User: The target is a stress-response A/B barrel domain-containing protein from Verrucomicrobiota.

Target sequence: MKKYLLLAFTALLSSCATIAPPAKSGTVDHVVMFWQKNPGNQEDRKKITDAMDRLRVIEGVQFLDYGTAVSSDRPVVDDSFDVALLVRFTDVAALHAYEADPRHVKEVKEVLLPLTKKIQVYDFTR

Starting nanobody, numbered sequentially: QVQLVESGGGLVQAGGSLRLSCAASGSISGALQTGWYRQAPGKQRELVAAILLGSILDYADSVKGRFTLSRDNAKNTVYLQMNSLKPEDTAVYYCNVYDGDDYWGQGTQVTVSS

Here is the predicted structure of the unmutated complex.
Amino acid sequence: MKKYLLLAFTALLSSCATIAPPAKSGTVDHVVMFWQKNPGNQEDRKKITDAMDRLRVIEGVQFLDYGTAVSSDRPVVDDSFDVALLVRFTDVAALHAYEADPRHVKEVKEVLLPLTKKIQVYDFTR
Amino acid sequence: QVQLVESGGGLVQAGGSLRLSCAASGSISGALQTGWYRQAPGKQRELVAAILLGSILDYADSVKGRFTLSRDNAKNTVYLQMNSLKPEDTAVYYCNVYDGDDYWGQGTQVTVSS
Repeated sequence: MKKYLLLAFTALLSSCATIAPPAKSGTVDHVVMFWQKNPGNQEDRKKITDAMDRLRVIEGVQFLDYGTAVSSDRPVVDDSFDVALLVRFTDVAALHAYEADPRHVKEVKEVLLPLTKKIQVYDFTR
Repeated sequence: QVQLVESGGGLVQAGGSLRLSCAASGSISGALQTGWYRQAPGKQRELVAAILLGSILDYADSVKGRFTLSRDNAKNTVYLQMNSLKPEDTAVYYCNVYDGDDYWGQGTQVTVSS
């Protein structure tokens, strides 16, 4: 009878947290806060975020993501918006090309404007 | 409440030009949409040109390359420069502002003779 010595190798799978590299100098972040016509409406929010997902295809969009407000008791925190959008571009010229792109105009006319009461825009560079 | 007053309409020969003005009683710089609609007799009101979200220019296909929309925020005024006018452009032109509520002007008549 051959006795096989089973060496159990316990592999510890360590997941390393990845740190995203800092945005390159000269990039532009385009931040838009949306207030819905029907505040908190989940179906309208989905239509808005689906439109934002479709905007990722536009040339010059390096990064696009969105989310909802984090509730806060702090007076300095404005948590009154329904959806926040962040879009990153290589420079100001890329931002302007995105704004003028027919696909962007279509989403604004057909989805964003009909469902939106107010917006606030913040553009910043590094 | 914003009041809108259109001016600059009139009678013009085909191929001519007109500039429409819309004076607002208050600030329009924060409006989500600012622009011009038109209505010919027996037709539905249609969009001609708009500034969307303060910066995006949108034109009806029938007026692209001929009409230019602009805004002077200091004067709270919106302009429509209409070049190469055609008889088909004959209509009442209405100024519109949307800021969560819709505001409309009284309209100004544009008549293009052949």

Advisor: All structures and binding effects here are computed predictions, not experimental findings.

User: The first step is Q to R at position 33, in the binder's CDR1, where the glutamine only grazes target L113. Would I regret ordering it?

Advisor: No, predicted binding improves, and R33 enters the working design. It also just grazes L113, but binder L32 gains target T116, and binder Y98 trades a hydrogen bond to target K37 for one to the L113 backbone. The benefit may be indirect.

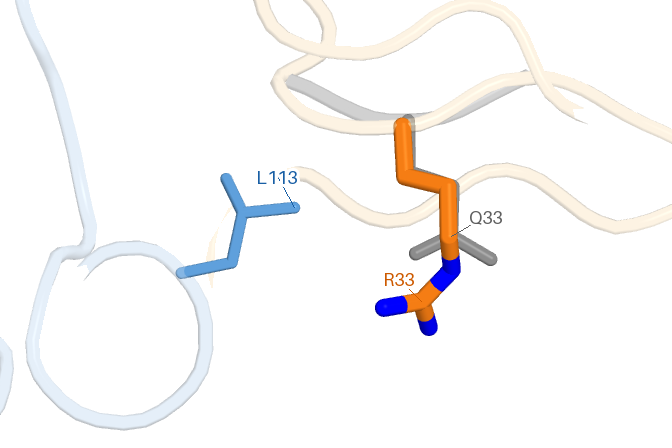
Q to R at position 33 beside target L113, with the old side chain gray, the new orange and target residues blue. These views use one predicted model apiece and draw its polar contacts as dashes; the text follows the consensus of the predictions, so the two can differ.

User: In CDR2, L52 rests against target V108 and K109. Is L to Y at position 52 a help, a hindrance or neither?

Advisor: A predicted help, so it stays. Tyrosine keeps both contacts and adds target V105 and L113. Its larger ring probably covers more of this mostly nonpolar helical surface.

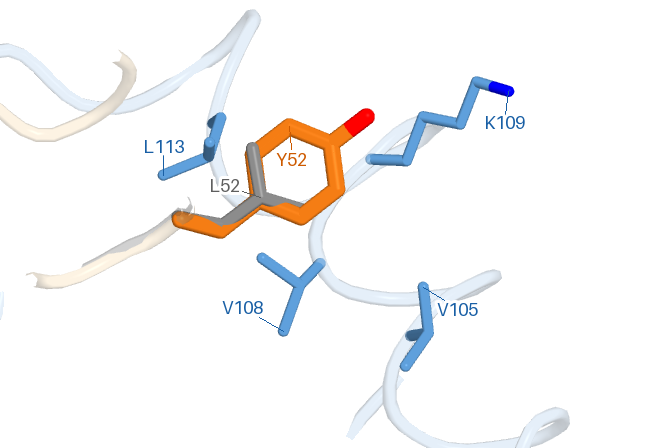
L to Y at position 52, with target V105, V108, K109 and L113.

User: Binder I56 and D58 both touch target V105, and D58 forms a salt bridge with target K109. Is I to K at position 56, with D to Q at position 58, favourable?

Advisor: No, strongly unfavourable in the prediction, which yields no reliable pose. Removing the salt bridge while adding positive charge near K109 could explain that, though neither substitution is isolated.

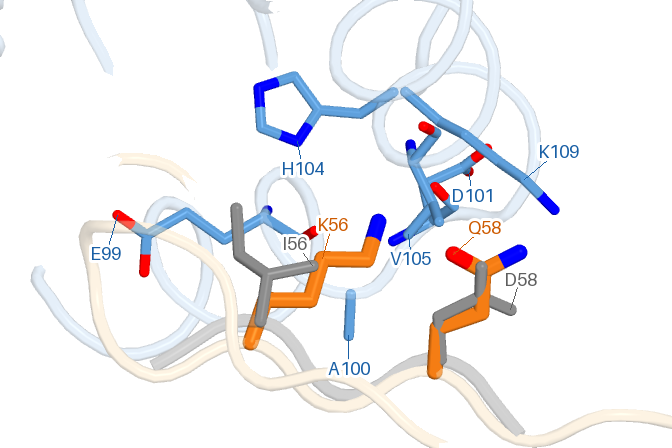
I to K at position 56 and D to Q at position 58, overlaid on the earlier pose near target H104, V105 and K109.

User: In CDR3, Y98 lies against target L113 and hydrogen-bonds to the backbone of L113 and T116. Would I regret Y to F at position 98?

Advisor: Probably; modelled binding gets worse. Phenylalanine still meets L113 but lacks the hydroxyl for those bonds, the likely cost in this pose. Binder L32 also loses target K117, and binder G100 its hydrogen bond to target K37.

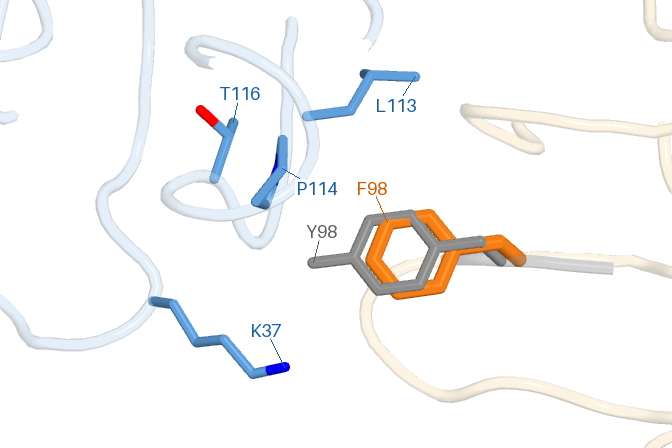
Y to F at position 98, with target K37, L113 and T116.

User: Binder S55 brushes target E99, and the binder's G100 backbone bonds to target K37. What is your verdict on S to I at position 55 plus G to S at position 100?

Advisor: A hindrance, as computed. I55 sits against E99, while S100 contacts target K117 and bonds with it backbone to backbone. Binder Y98 gains K37, but binder L32 loses K117, and binder Y52 and D58 lose target V105. Those losses may outweigh the gains.

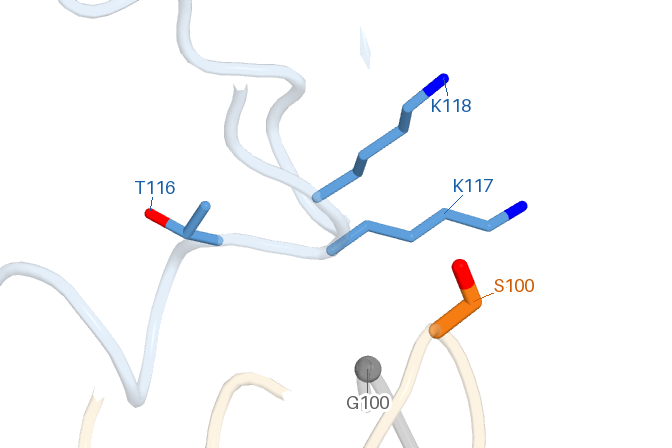
G to S at position 100, with target T116, K117 and K118.

User: Is S to I at position 55 favourable alone, replacing that faint contact with target E99?

Advisor: No, it is predicted to be unfavourable. Isoleucine presses against E99, and binder L53 loses target I119. A nonpolar group beside a charged residue seems a poor exchange for hydrophobic packing.

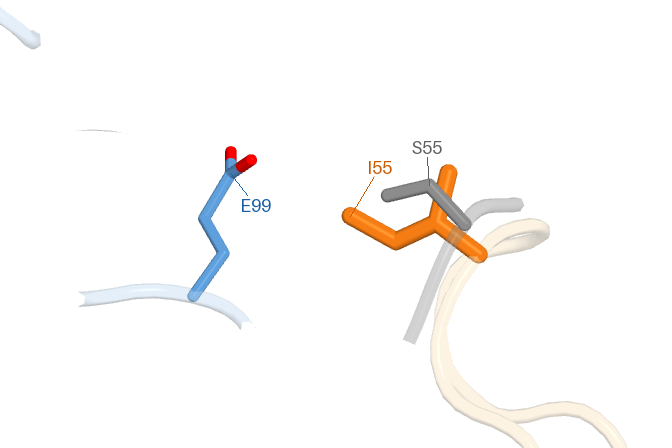
S to I at position 55, with target E99.

User: Would I regret combining Y to F at position 98 with G to S at position 100? The tyrosine bonds to the target backbone at L113 and T116, the glycine to target K37.

Advisor: Probably; expected binding is far worse. F98 now lies against K37 instead of L113, and S100 hardly reaches target K117. The drop exceeds that for F98 alone, suggesting that serine adds harm here, perhaps by restricting the loop.

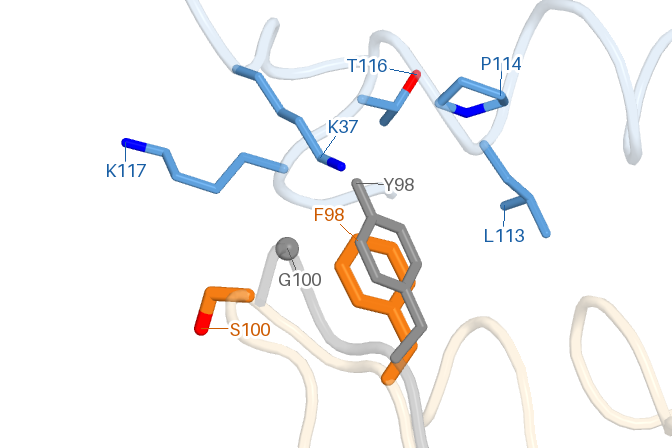
Y to F at position 98 and G to S at position 100, with target K37, L113, T116 and K117.

User: Take S to I at position 55, Y to F at position 98 and D to E at position 102. The serine skims target E99, the tyrosine bonds to target L113 and T116, and the aspartate has no lasting contact. Help, hindrance or neither?

Advisor: A help in the prediction, and all three join the working design. The pose shifts: I55 meets target A100 and V105, F98 nestles among target L113, T116, K117 and I119, and E102 grazes K117. Binder G100 gains a backbone hydrogen bond with I119, and binder L53 and D58 gain packing on target V105 and K109 respectively, although binder L32 leaves T116, K117 and I119.

Two substitutions that hurt separately thus belong to a better combination, plausibly because the new pose gives them nonpolar partners. The share owed to E102 is unknown.

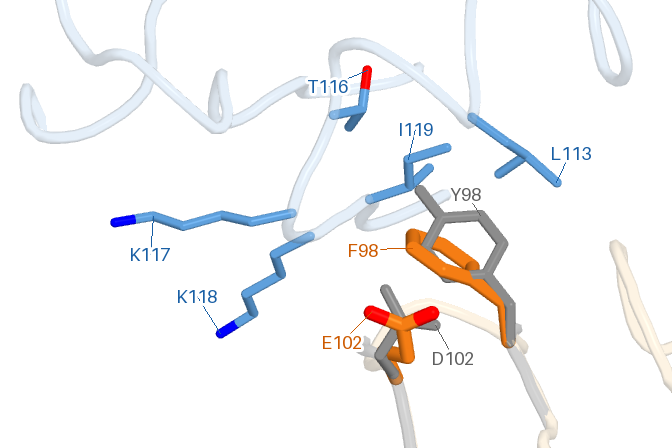
Y to F at position 98 and D to E at position 102 near target L113, K117 and I119, with the old binder overlaid on the new pose.

User: Binder R33 lightly touches target L113, and Y52 leans on target K109 and L113. Is R to I at position 33, with Y to D at position 52, favourable?

Advisor: No, it is computed to be very unfavourable, with no dependable placement on the target. Putting a small acid where a ring covers L113 is a plausible cause, but I33 may contribute.

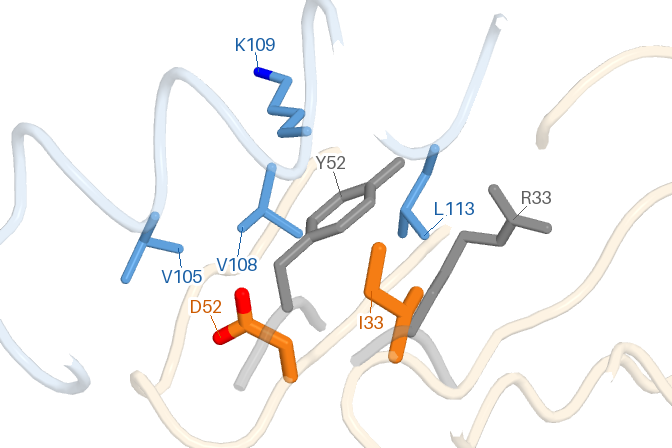
R to I at position 33 and Y to D at position 52, overlaid on the earlier pose near target V108, K109 and L113.

User: Would I regret Y to I at position 52, replacing the ring that meets target K109 and L113?

Advisor: Probably; predicted binding falls sharply. Isoleucine keeps only K109, and the pose moves. Binder L32 gains target I119, but binder L53 loses target V105, and binder I55 slides from target A100 and V105 to E99. Hydrophobicity alone seems insufficient at 52; reach and shape likely matter.

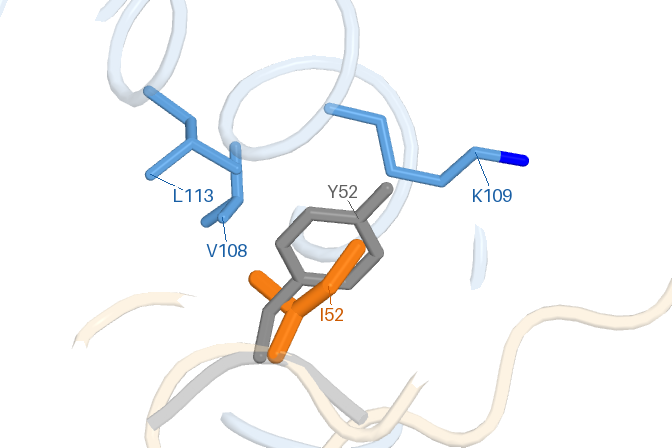
Y to I at position 52 near target V108, K109 and L113, with the old binder overlaid on the new pose.

User: What is your verdict on L to I at position 32, Y to K at position 52 and L to H at position 53? L32 touches target L113, Y52 target K109 and L113, and L53 target V105 and V108.

Advisor: A major predicted hindrance, and no convincing pose emerges. Lysine and histidine probably suit this greasy patch poorly, and K109 may repel the lysine, but the three effects cannot be separated.

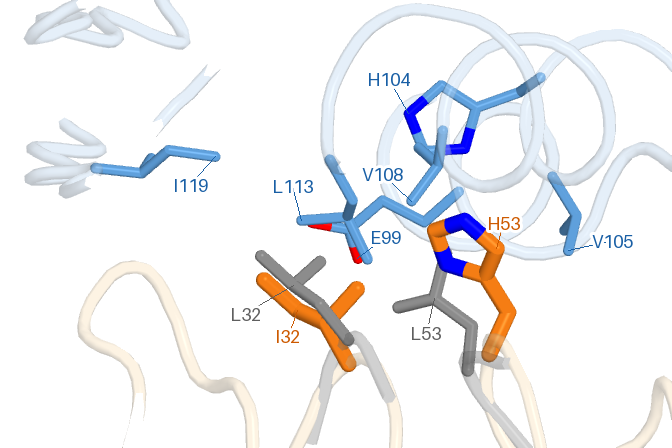
L to I at position 32 and L to H at position 53, overlaid on the earlier pose near target V105, V108, L113 and I119.

User: Is L to S at position 32 favourable, given that the leucine contacts target L113?

Advisor: No, highly unfavourable as modelled, leaving the binder's placement uncertain. Small, polar serine presumably cannot supply the nonpolar bulk needed beside L113.

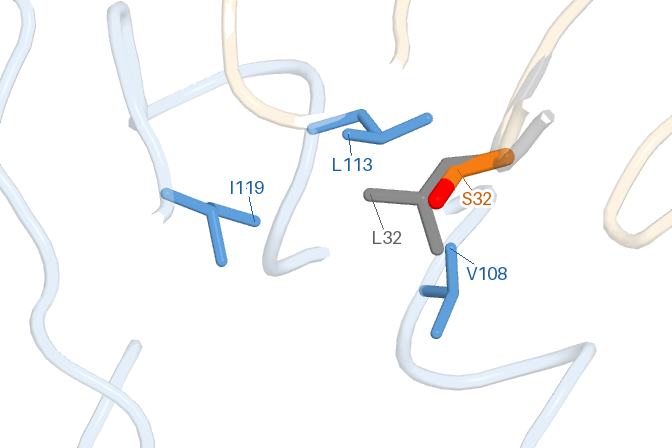
L to S at position 32, overlaid on the earlier pose near target V108, L113 and I119.

User: Would I regret L to Y at position 32 with D to L at position 99? Binder L32 touches target L113, while binder D99 has no consistent target partner.

Advisor: No, predicted binding improves, and the working design takes both. Y32 spans target V108, L113 and I119, bridging helix and strand, while L99 still finds no steady partner. The contacts point toward the ring, but this step does not isolate it.

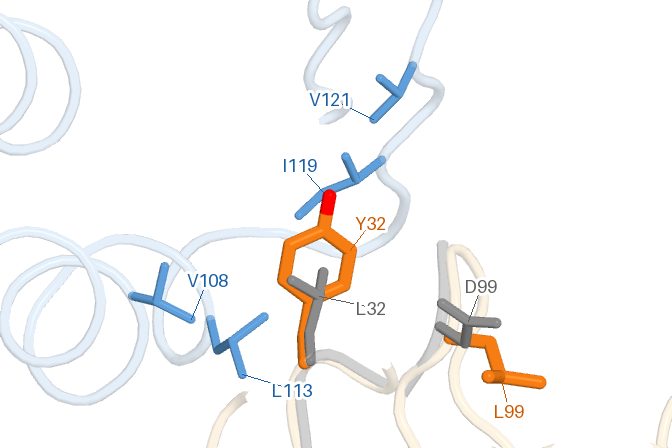
L to Y at position 32 and D to L at position 99, with target V108, L113, I119 and V121.

User: With that ring on target V108, L113 and I119, does Y to T at position 32 help, hinder or do neither?

Advisor: It greatly hinders computed binding. The binder repositions, with T32 against target T116, K117 and K118. Binder R33 loses L113, L53 trades target V105 for I119, I55 trades target A100 for E99, and I56 gains target V108. Threonine is probably too short to fill the ring's place.

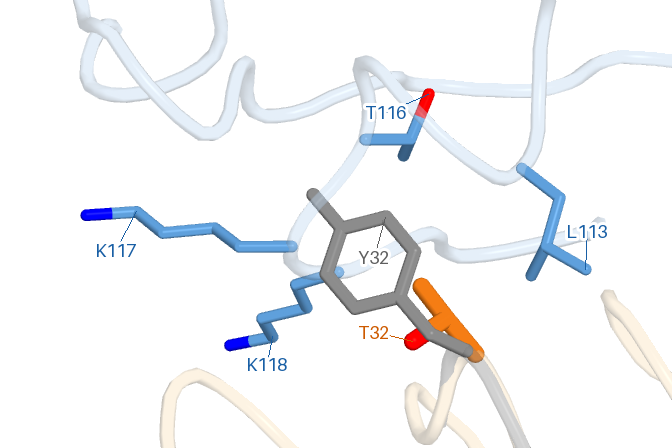
Y to T at position 32 near target L113, T116, K117 and K118, with the old binder overlaid on the new pose.

User: Is Y to R at position 32, with R to L at position 33, favourable? Both current residues contact target L113, and the tyrosine also meets target V108 and I119.

Advisor: No, the prediction is much worse, with no trustworthy pose. Burying arginine's charge among those hydrophobic residues would likely be costly, though losing R33 may matter too.

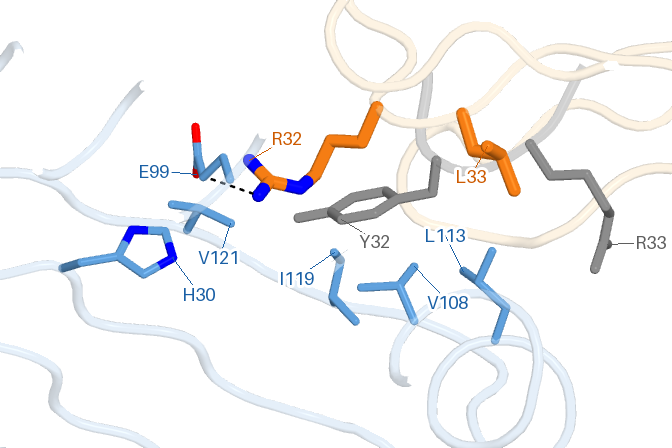
Y to R at position 32 and R to L at position 33, with target V108, L113 and I119.

User: Would I regret Y to L at position 32, Y to L at position 52 and F to Y at position 98? Y32 covers target V108, L113 and I119; Y52 target K109 and L113; and F98 target L113, T116, K117 and I119.

Advisor: Probably; modelled binding is far weaker. In a shifted pose, L32 takes over the former partners of F98, L52 keeps K109 and L113, and Y98 meets target K37 and bonds to the T116 backbone. Binder I56 gains target V108, but R33 loses target L113, L53 loses target V105, and I55 moves from target A100 to E99. The three replaced residues may jointly hold the working design's pose.

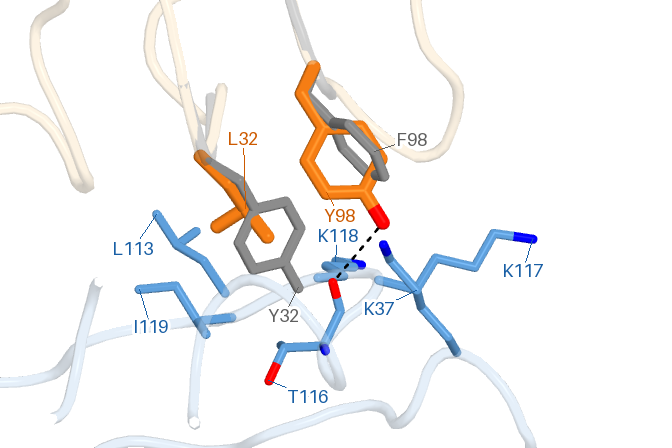
Y to L at position 32 and F to Y at position 98 near target K37, L113, T116 and I119, with the old binder overlaid on the new pose.

User: Which design is best overall?

Advisor: The working design carrying Y32, R33, Y52, I55, F98, L99 and E102. It is predicted to bind far better than the start, with a confidently modelled interface.

Final sequence: QVQLVESGGGLVQAGGSLRLSCAASGSISGAYRTGWYRQAPGKQRELVAAIYLGIILDYADSVKGRFTLSRDNAKNTVYLQMNSLKPEDTAVYYCNVFLGDEYWGQGTQVTVSS

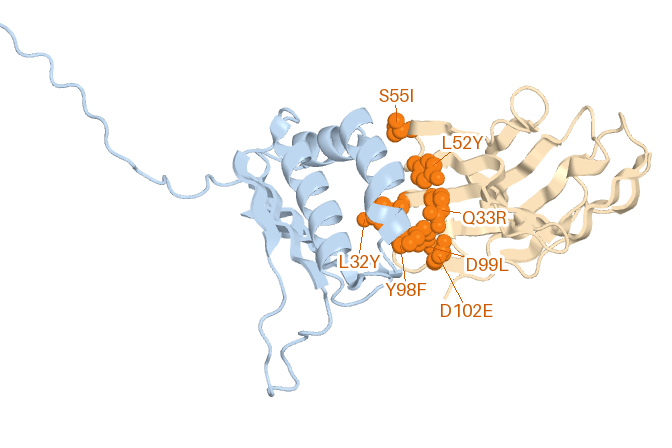
The final complex, with the target pale blue, the binder pale orange and side chains differing from the start as orange spheres.

User: What does this target want from a binder?

Advisor: The predictions favour aromatic rings at binder positions 32, 52 and 98 around target L113, with R33 alongside. Hydrophobic binder residues L53, I55 and I56 cover the helix around target V105. Binder D58 supplies an acid for target K109, the binder's G100 backbone pairs with target I119, and binder D101 rests on target K118.

They disfavour small polar residues at 32, aliphatic replacements at 52, and combinations that put charge into the hydrophobic patch or remove the salt bridge. Binder I55 and F98 are favoured only in the combination that includes E102 and shifts the pose, so they are best judged as a set.